Client: This site mixes acidic side chains, exposed backbone and patches of aromatic and aliphatic surface. How does a small helical binder satisfy such different chemistries at once? The target is an Immunity MXAN-0049 protein domain-containing protein from Negativicutes, and I have a 64-residue minibinder.

Target sequence: MKYYIMYAETAVEEYFKPNDMLKDELMEGCLNSEFQYLNHEAIESEISEDGGLEFPDFVISGCVPLISDKFKRLLDDLKVDNLFYKPIIFTFNSLGIKEYYYLALPPRINCLNWDESNIQAEENEFLTEGELIQEAEDIVINDYAVGNYKIFKLANVTNQEIIVTEEIKNIIEEAKLENVYFAELKGVD

Starting binder: RRYSLRMYYLFQELKRHVRIKMRNGASVEELLEFVERFLGRFIKDKEFREEFMKEIKKMIEKYQ

Here is the predicted structure of the unmutated complex.
Amino acid sequence: MKYYIMYAETAVEEYFKPNDMLKDELMEGCLNSEFQYLNHEAIESEISEDGGLEFPDFVISGCVPLISDKFKRLLDDLKVDNLFYKPIIFTFNSLGIKEYYYLALPPRINCLNWDESNIQAEENEFLTEGELIQEAEDIVINDYAVGNYKIFKLANVTNQEIIVTEEIKNIIEEAKLENVYFAELKGVD
Amino acid sequence: RRYSLRMYYLFQELKRHVRIKMRNGASVEELLEFVERFLGRFIKDKEFREEFMKEIKKMIEKYQ
């Protein structure tokens, strides 16, 4: 089966710029897919004044994936039911703008081929002195270990790439969503 | 910790973009132009921008 990395362009001047939306503990829970520590309550966040005023269907901010209501409805129609969603309302109070998004958090799946993925132990000078983290430089996944998951992230590594099946990639592309791009994941065993 | 979790994950996001662009055949010049746009947009602190740029250059050189 073919898989794709789904991504958004983030350095686009026309797009709105999220401020810091999440406290550290909530942010870590989101990025580690520890859904048991999260709730479904909406967050309100004022956007940065130095960003643009375009609101695309897909935004990634500090590895946190954000989807429009249109994108969310598409996923609901596809019966993709293994993502955690948390509403977020972006505001620009001086213009009376409210834009409705979701944090859309895929599960982390233990499907990485450790022998083939060029795993690097990296010192993390930014978070904890001397702590080693593991990152896959060349992602290779084991197809048999993916199961029925259609949208997922990788377990046991710091990588935050969002991986989708070819079926899901084709359907999302046909919906003509703004700012959703795909790169083929060539490493599939 | 020297930096917030936010800064750490902005760096992870930048690395992901660079890896995708390298695999799609971006030139070193194109990669560095993208990195400068990303850093200028999201990182206000000049010292952090310089540190992130330094680390990304190492990553690009290693991939060559």

Consultant: It has to bury nonpolar surface while finding partners for the polar groups it covers. The structures and effects I describe are computed by a prediction model, and real binding may differ. Each step is compared with the template, meaning the best design so far. Mutations are always in the binder.

Client: Binder F42, in helix 2, rests against target T10 and K17. Does F42H leave affinity intact?

Consultant: Yes, predicted affinity is about the same, and the template stays. Histidine gives up that packing but hydrogen-bonds to the backbone of target T10, so one interaction may compensate for the other.

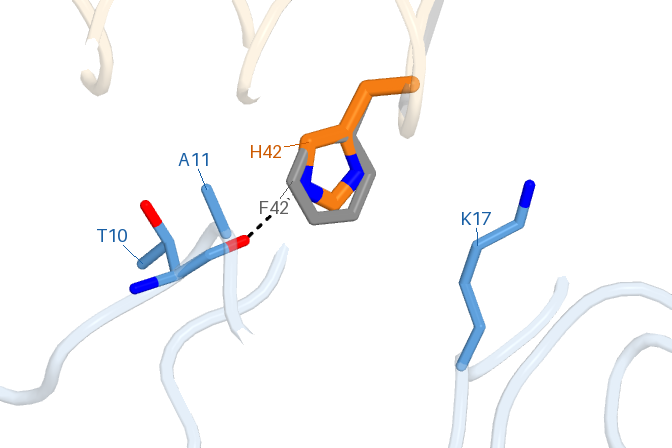
F42H beside target T10, A11 and K17, with the old side chain in gray, the new one in orange and target residues in blue. Only one of the repeated predictions is pictured each time, with dashes for its possible hydrogen bonds; some don't hold up in repeat predictions, and the text doesn't count them.

Client: In binder helix 1, R6 forms a salt bridge with target D20, hydrogen-bonds to S61 and lies against M27. Binder N24 only grazes target Y7 and A183. Does R6N with N24V sacrifice binding strength?

Consultant: No, modelled strength is preserved, and the template is unchanged. N6 retains just a hydrogen bond to target D20, while V24 settles against A183. A gain at one position could be hiding a loss at the other.

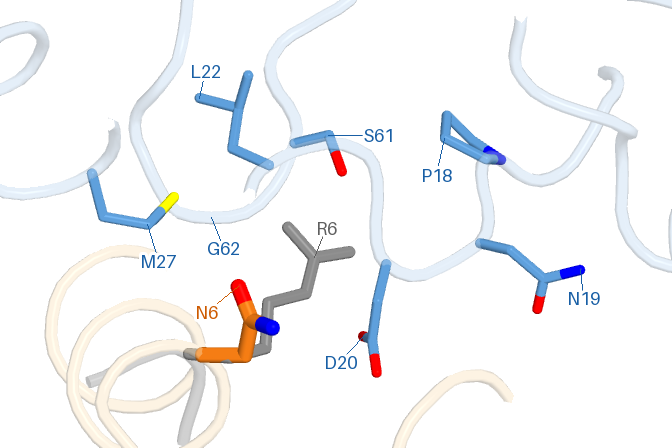
R6N with nearby target residues, including D20, M27 and S61.

Client: Binder R1, in the opening loop, brushes target F126 and L127. With R1Q and R6A, which replaces the arginine bridging to target D20, does the binder become less sticky?

Consultant: Yes, it is predicted to be less sticky, so neither is kept. Q1 hardly reaches target T128, and A6 only skims D24. Losing the polar links at position 6 is the likelier cause, though the pair does not isolate it.

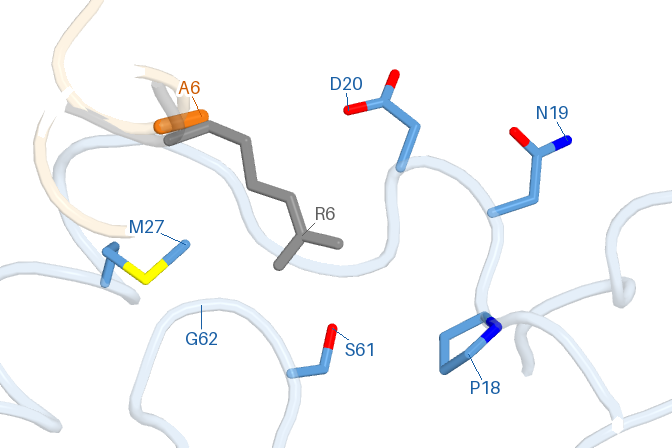
R6A with nearby target residues, including D20, M27 and S61.

Client: Binder Y3, in that loop, and F11, in helix 1, both lean on target F126. Should I worry that Y3D with F11L wrecks binding?

Consultant: Yes, binding is predicted to worsen, and the pair is dropped. L11 still meets target F126, but D3 has no lasting contact. Other binder residues move against the ring, apparently without making up for the two aromatics. Either mutation could be responsible.

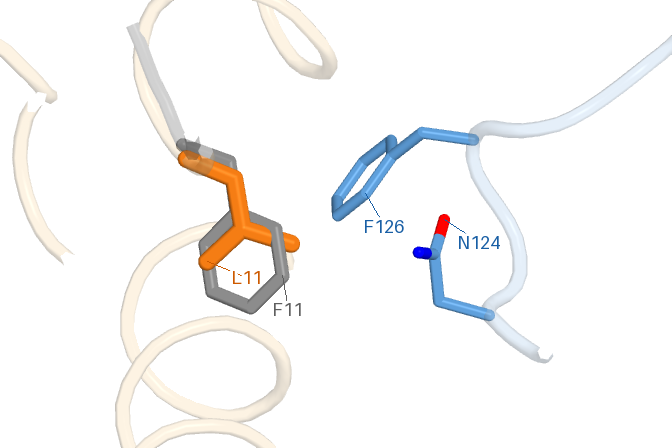
F11L beside target N124 and F126.

Client: Does R1V with Y3V leave affinity intact? That replaces the binder's light touch on target F126 and L127, and its tyrosine against F126.

Consultant: Yes, computed affinity holds level, so the template stands. V3 still covers target F126, and backbone hydrogen bonds now join binder V1 to target E125 and V3 to F126. Valine favors an extended backbone, which may help this pairing stand in for the lost ring.

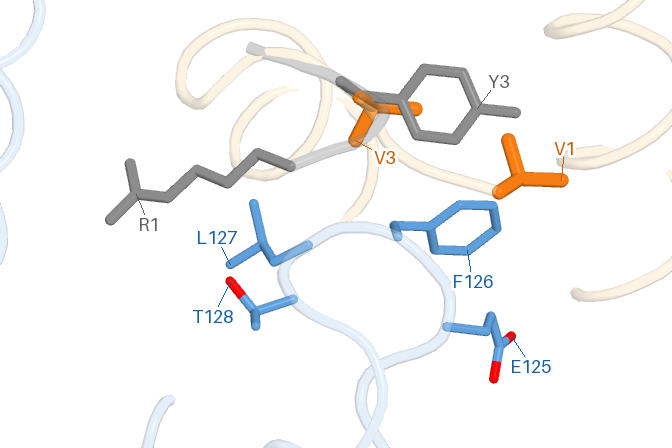
Y3V and R1V along target E125, F126, L127 and T128.

Client: Binder R41, in helix 2, hydrogen-bonds to the backbone of target T10, V12, Y15 and F16, and lies along A11 and K17. Does R41A sacrifice strength?

Consultant: Yes, predicted strength is lost, and arginine stays. Only the hydrogen bond from the binder's backbone to target K17 survives here. Arginine can donate to several backbone carbonyls at once, so it probably anchors this loop in a way a methyl group cannot.

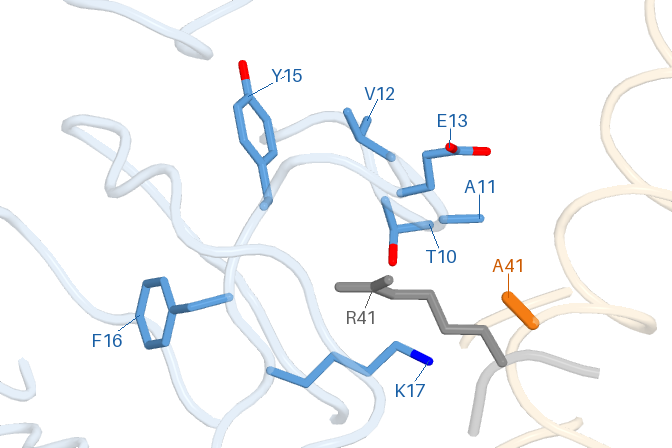
R41A at the target loop that includes T10, V12, Y15, F16 and K17.

Client: Back to binder F42, resting on target T10 and K17. Is the F42I variant less sticky?

Consultant: Yes, the model makes it less sticky, and it is set aside. Isoleucine scarcely reaches target T10 and loses K17. Since histidine is tolerated, the position seems to suit a flat ring more than hydrophobicity alone.

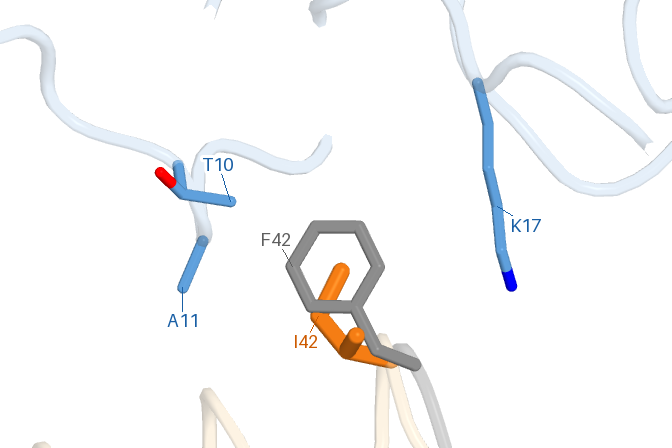
F42I beside target T10, A11 and K17.

Client: Binder N24 makes only glancing contact with target Y7 and A183. Might N24L wreck binding?

Consultant: No, it is expected to enhance binding, and this becomes the template. Leucine fits against both target residues, and binder R23 now meets target I5. A nonpolar side chain probably suits this strand surface better than an amide that prefers water.

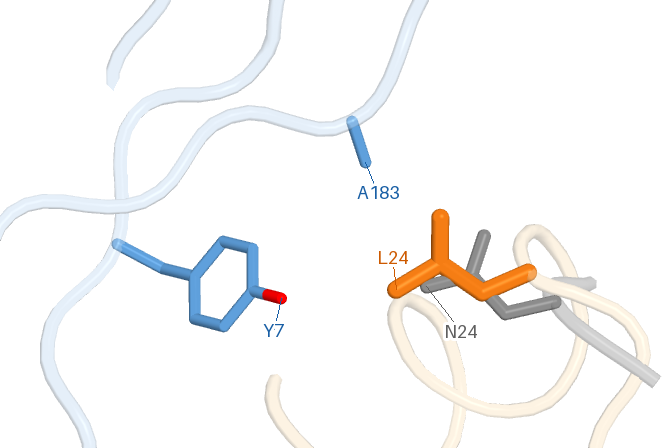
N24L beside target Y7 and A183.

Client: Binder Y8, in helix 1, lies against target F126 and L127. Does Y8L leave affinity intact?

Consultant: No, predicted affinity drops, so tyrosine remains. Leucine keeps target F126 but misses L127, and binder L5 loses L127 too. The broader ring probably holds this hydrophobic cluster together.

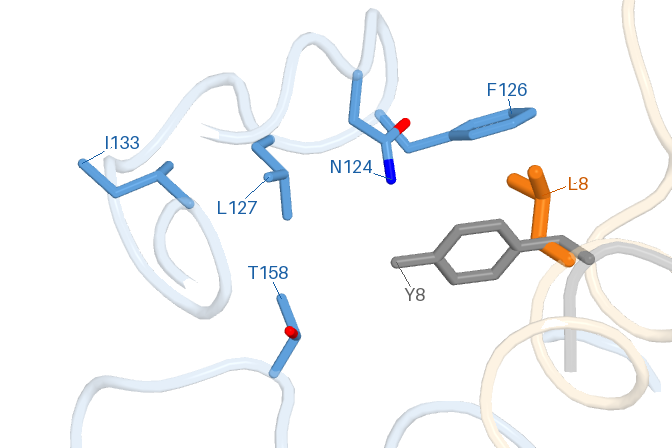
Y8L with nearby target residues, including F126 and L127.

Client: Binder L10, in helix 1, just brushes target G62, and V28, in helix 2, has no persistent target contact. Does L10E with V28A sacrifice strength?

Consultant: No, modelled strength improves, and both enter the template. E10 still only brushes target G62, and A28 remains out of contact. Binder E13 gains some packing against target S61, but the contacts do not really explain the improvement, and neither mutation can claim it alone.

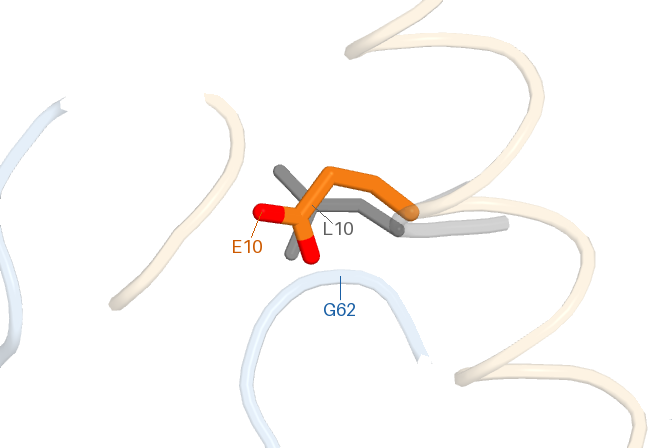
L10E near target G62.

Client: Binder R16, in helix 1, lies against target I60, Q160 and E161. Does R16D make the binder less sticky?

Consultant: No, it is predicted to become stickier, and R16D joins the template. Aspartate hydrogen-bonds to the backbone of target Q160 and stays against Q160 and E161. Binder Q12 also gains a hydrogen bond to target E135 and contact with C63. The shorter side chain may permit a closer fit, outweighing the expected repulsion from target E135 and E161.

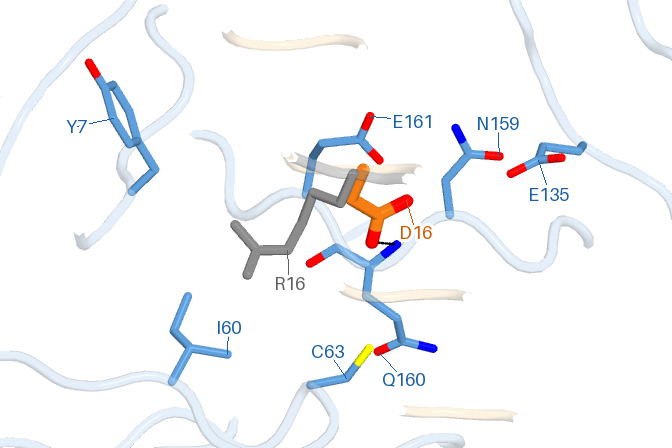
R16D with nearby target residues, including I60, E135, Q160 and E161.

Client: Binder E10 skims target G62, and H17, in helix 1, now rests on target Y7 and E9. Should I fear for binding with E10K and H17N?

Consultant: No, predicted binding hardly moves, and the template stays. K10 lightly touches target S61 and G62, while N17 only grazes A8. Unless the effects cancel, neither the negative charge at binder position 10 nor the histidine's packing appears essential.

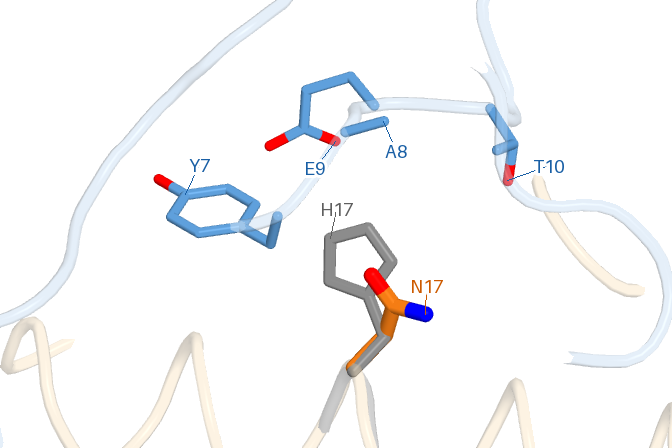
H17N beside target Y7, A8, E9 and T10.

Client: Does Y3F with R6S leave affinity intact? Binder Y3 covers target F126, while R6 engages target D20, M27 and S61.

Consultant: Yes, computed affinity is much the same, and neither is adopted. F3 still covers target F126, suggesting the hydroxyl is dispensable. S6 keeps target M27 but loses the salt bridge and hydrogen bond. That weakens the case for blaming those lost links in the alanine variant, although each mutation at position 6 comes with a different partner.

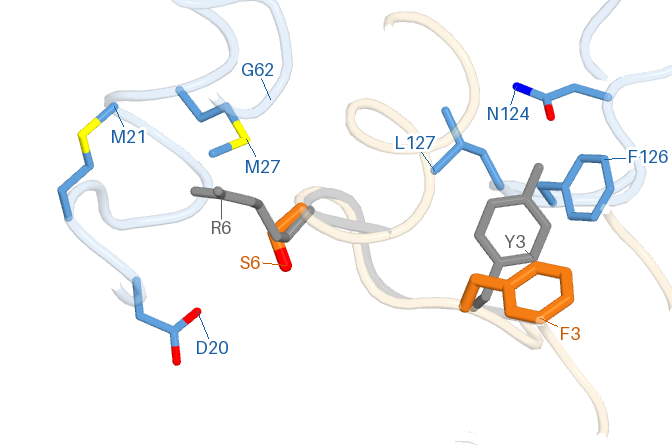
R6S and Y3F with nearby target residues, including D20, M27 and F126.

Client: Binder E51, in helix 3, sits close to the like charge of target E125. Does E51Y sacrifice strength?

Consultant: No, predicted strength is preserved, with no change of template. Tyrosine removes the charge pairing and lies against target E125 and F126. Perhaps water already screens the repulsion, and the added contact is too peripheral to matter.

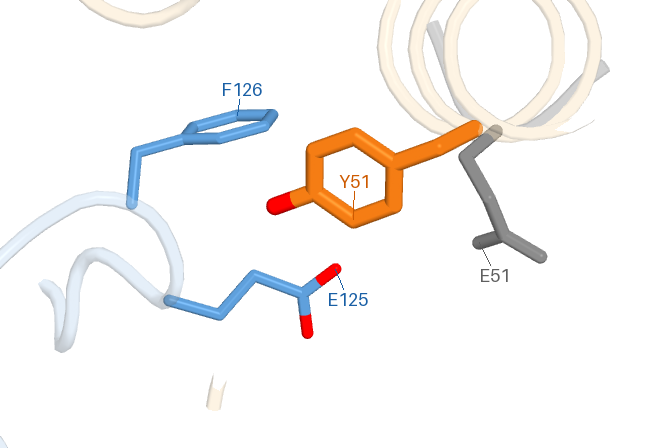
E51Y beside target E125 and F126.

Client: With H17Q, replacing the binder ring against target Y7 and E9, is the binder less sticky?

Consultant: No, it is modelled as equally sticky, so histidine stays. Glutamine makes only faint contact with target Y7, A8, T10 and I60. As with asparagine, this suggests that the ring's packing contributes little.

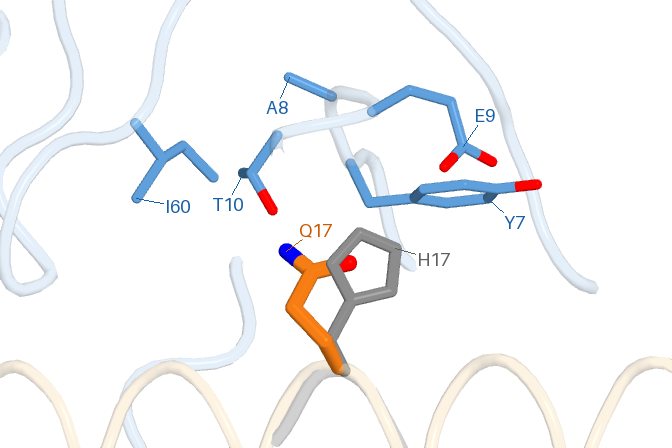
H17Q beside target Y7, A8, E9, T10 and I60.

Client: Which design is best overall?

Consultant: The template carrying L10E, R16D, N24L and V28A. It is predicted to bind far better than the start, and its modelled interface is confident.

Final binder: RRYSLRMYYEFQELKDHVRIKMRLGASAEELLEFVERFLGRFIKDKEFREEFMKEIKKMIEKYQ

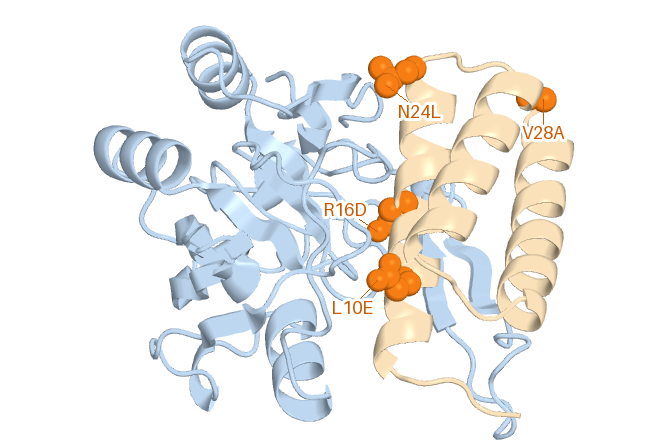
The whole final complex, with the target in pale blue, the binder in pale orange and side chains that differ from the start as orange spheres.

Client: What does this target want from a binder?

Consultant: The predictions favor arginine at binder position 41 to grip the target backbone from T10 to F16, with a flat ring beside it at 42. They favor tyrosine at binder position 8, near target F126, and leucine at 24, against target Y7 and A183. At binder position 16, aspartate reaching the backbone of target Q160 is preferred to arginine, despite the acidic surroundings. E10 and A28 are favored as a pair, for unclear reasons.

Binder helix 1 supplies much of the remaining interface, though no step tests these residues: Y9 lies against target M27 and L31, E13 bonds to the backbone of G62 and C63, and K15 and R19 pair with E135. Binder positions 17 and 51 look more forgiving.

The predictions argue against R41A, F42I and Y8L, and against the pairs Y3D with F11L and R1Q with R6A. They also caution against choosing by charge alone, since fit and backbone hydrogen bonds appear to count for more at the positions tested.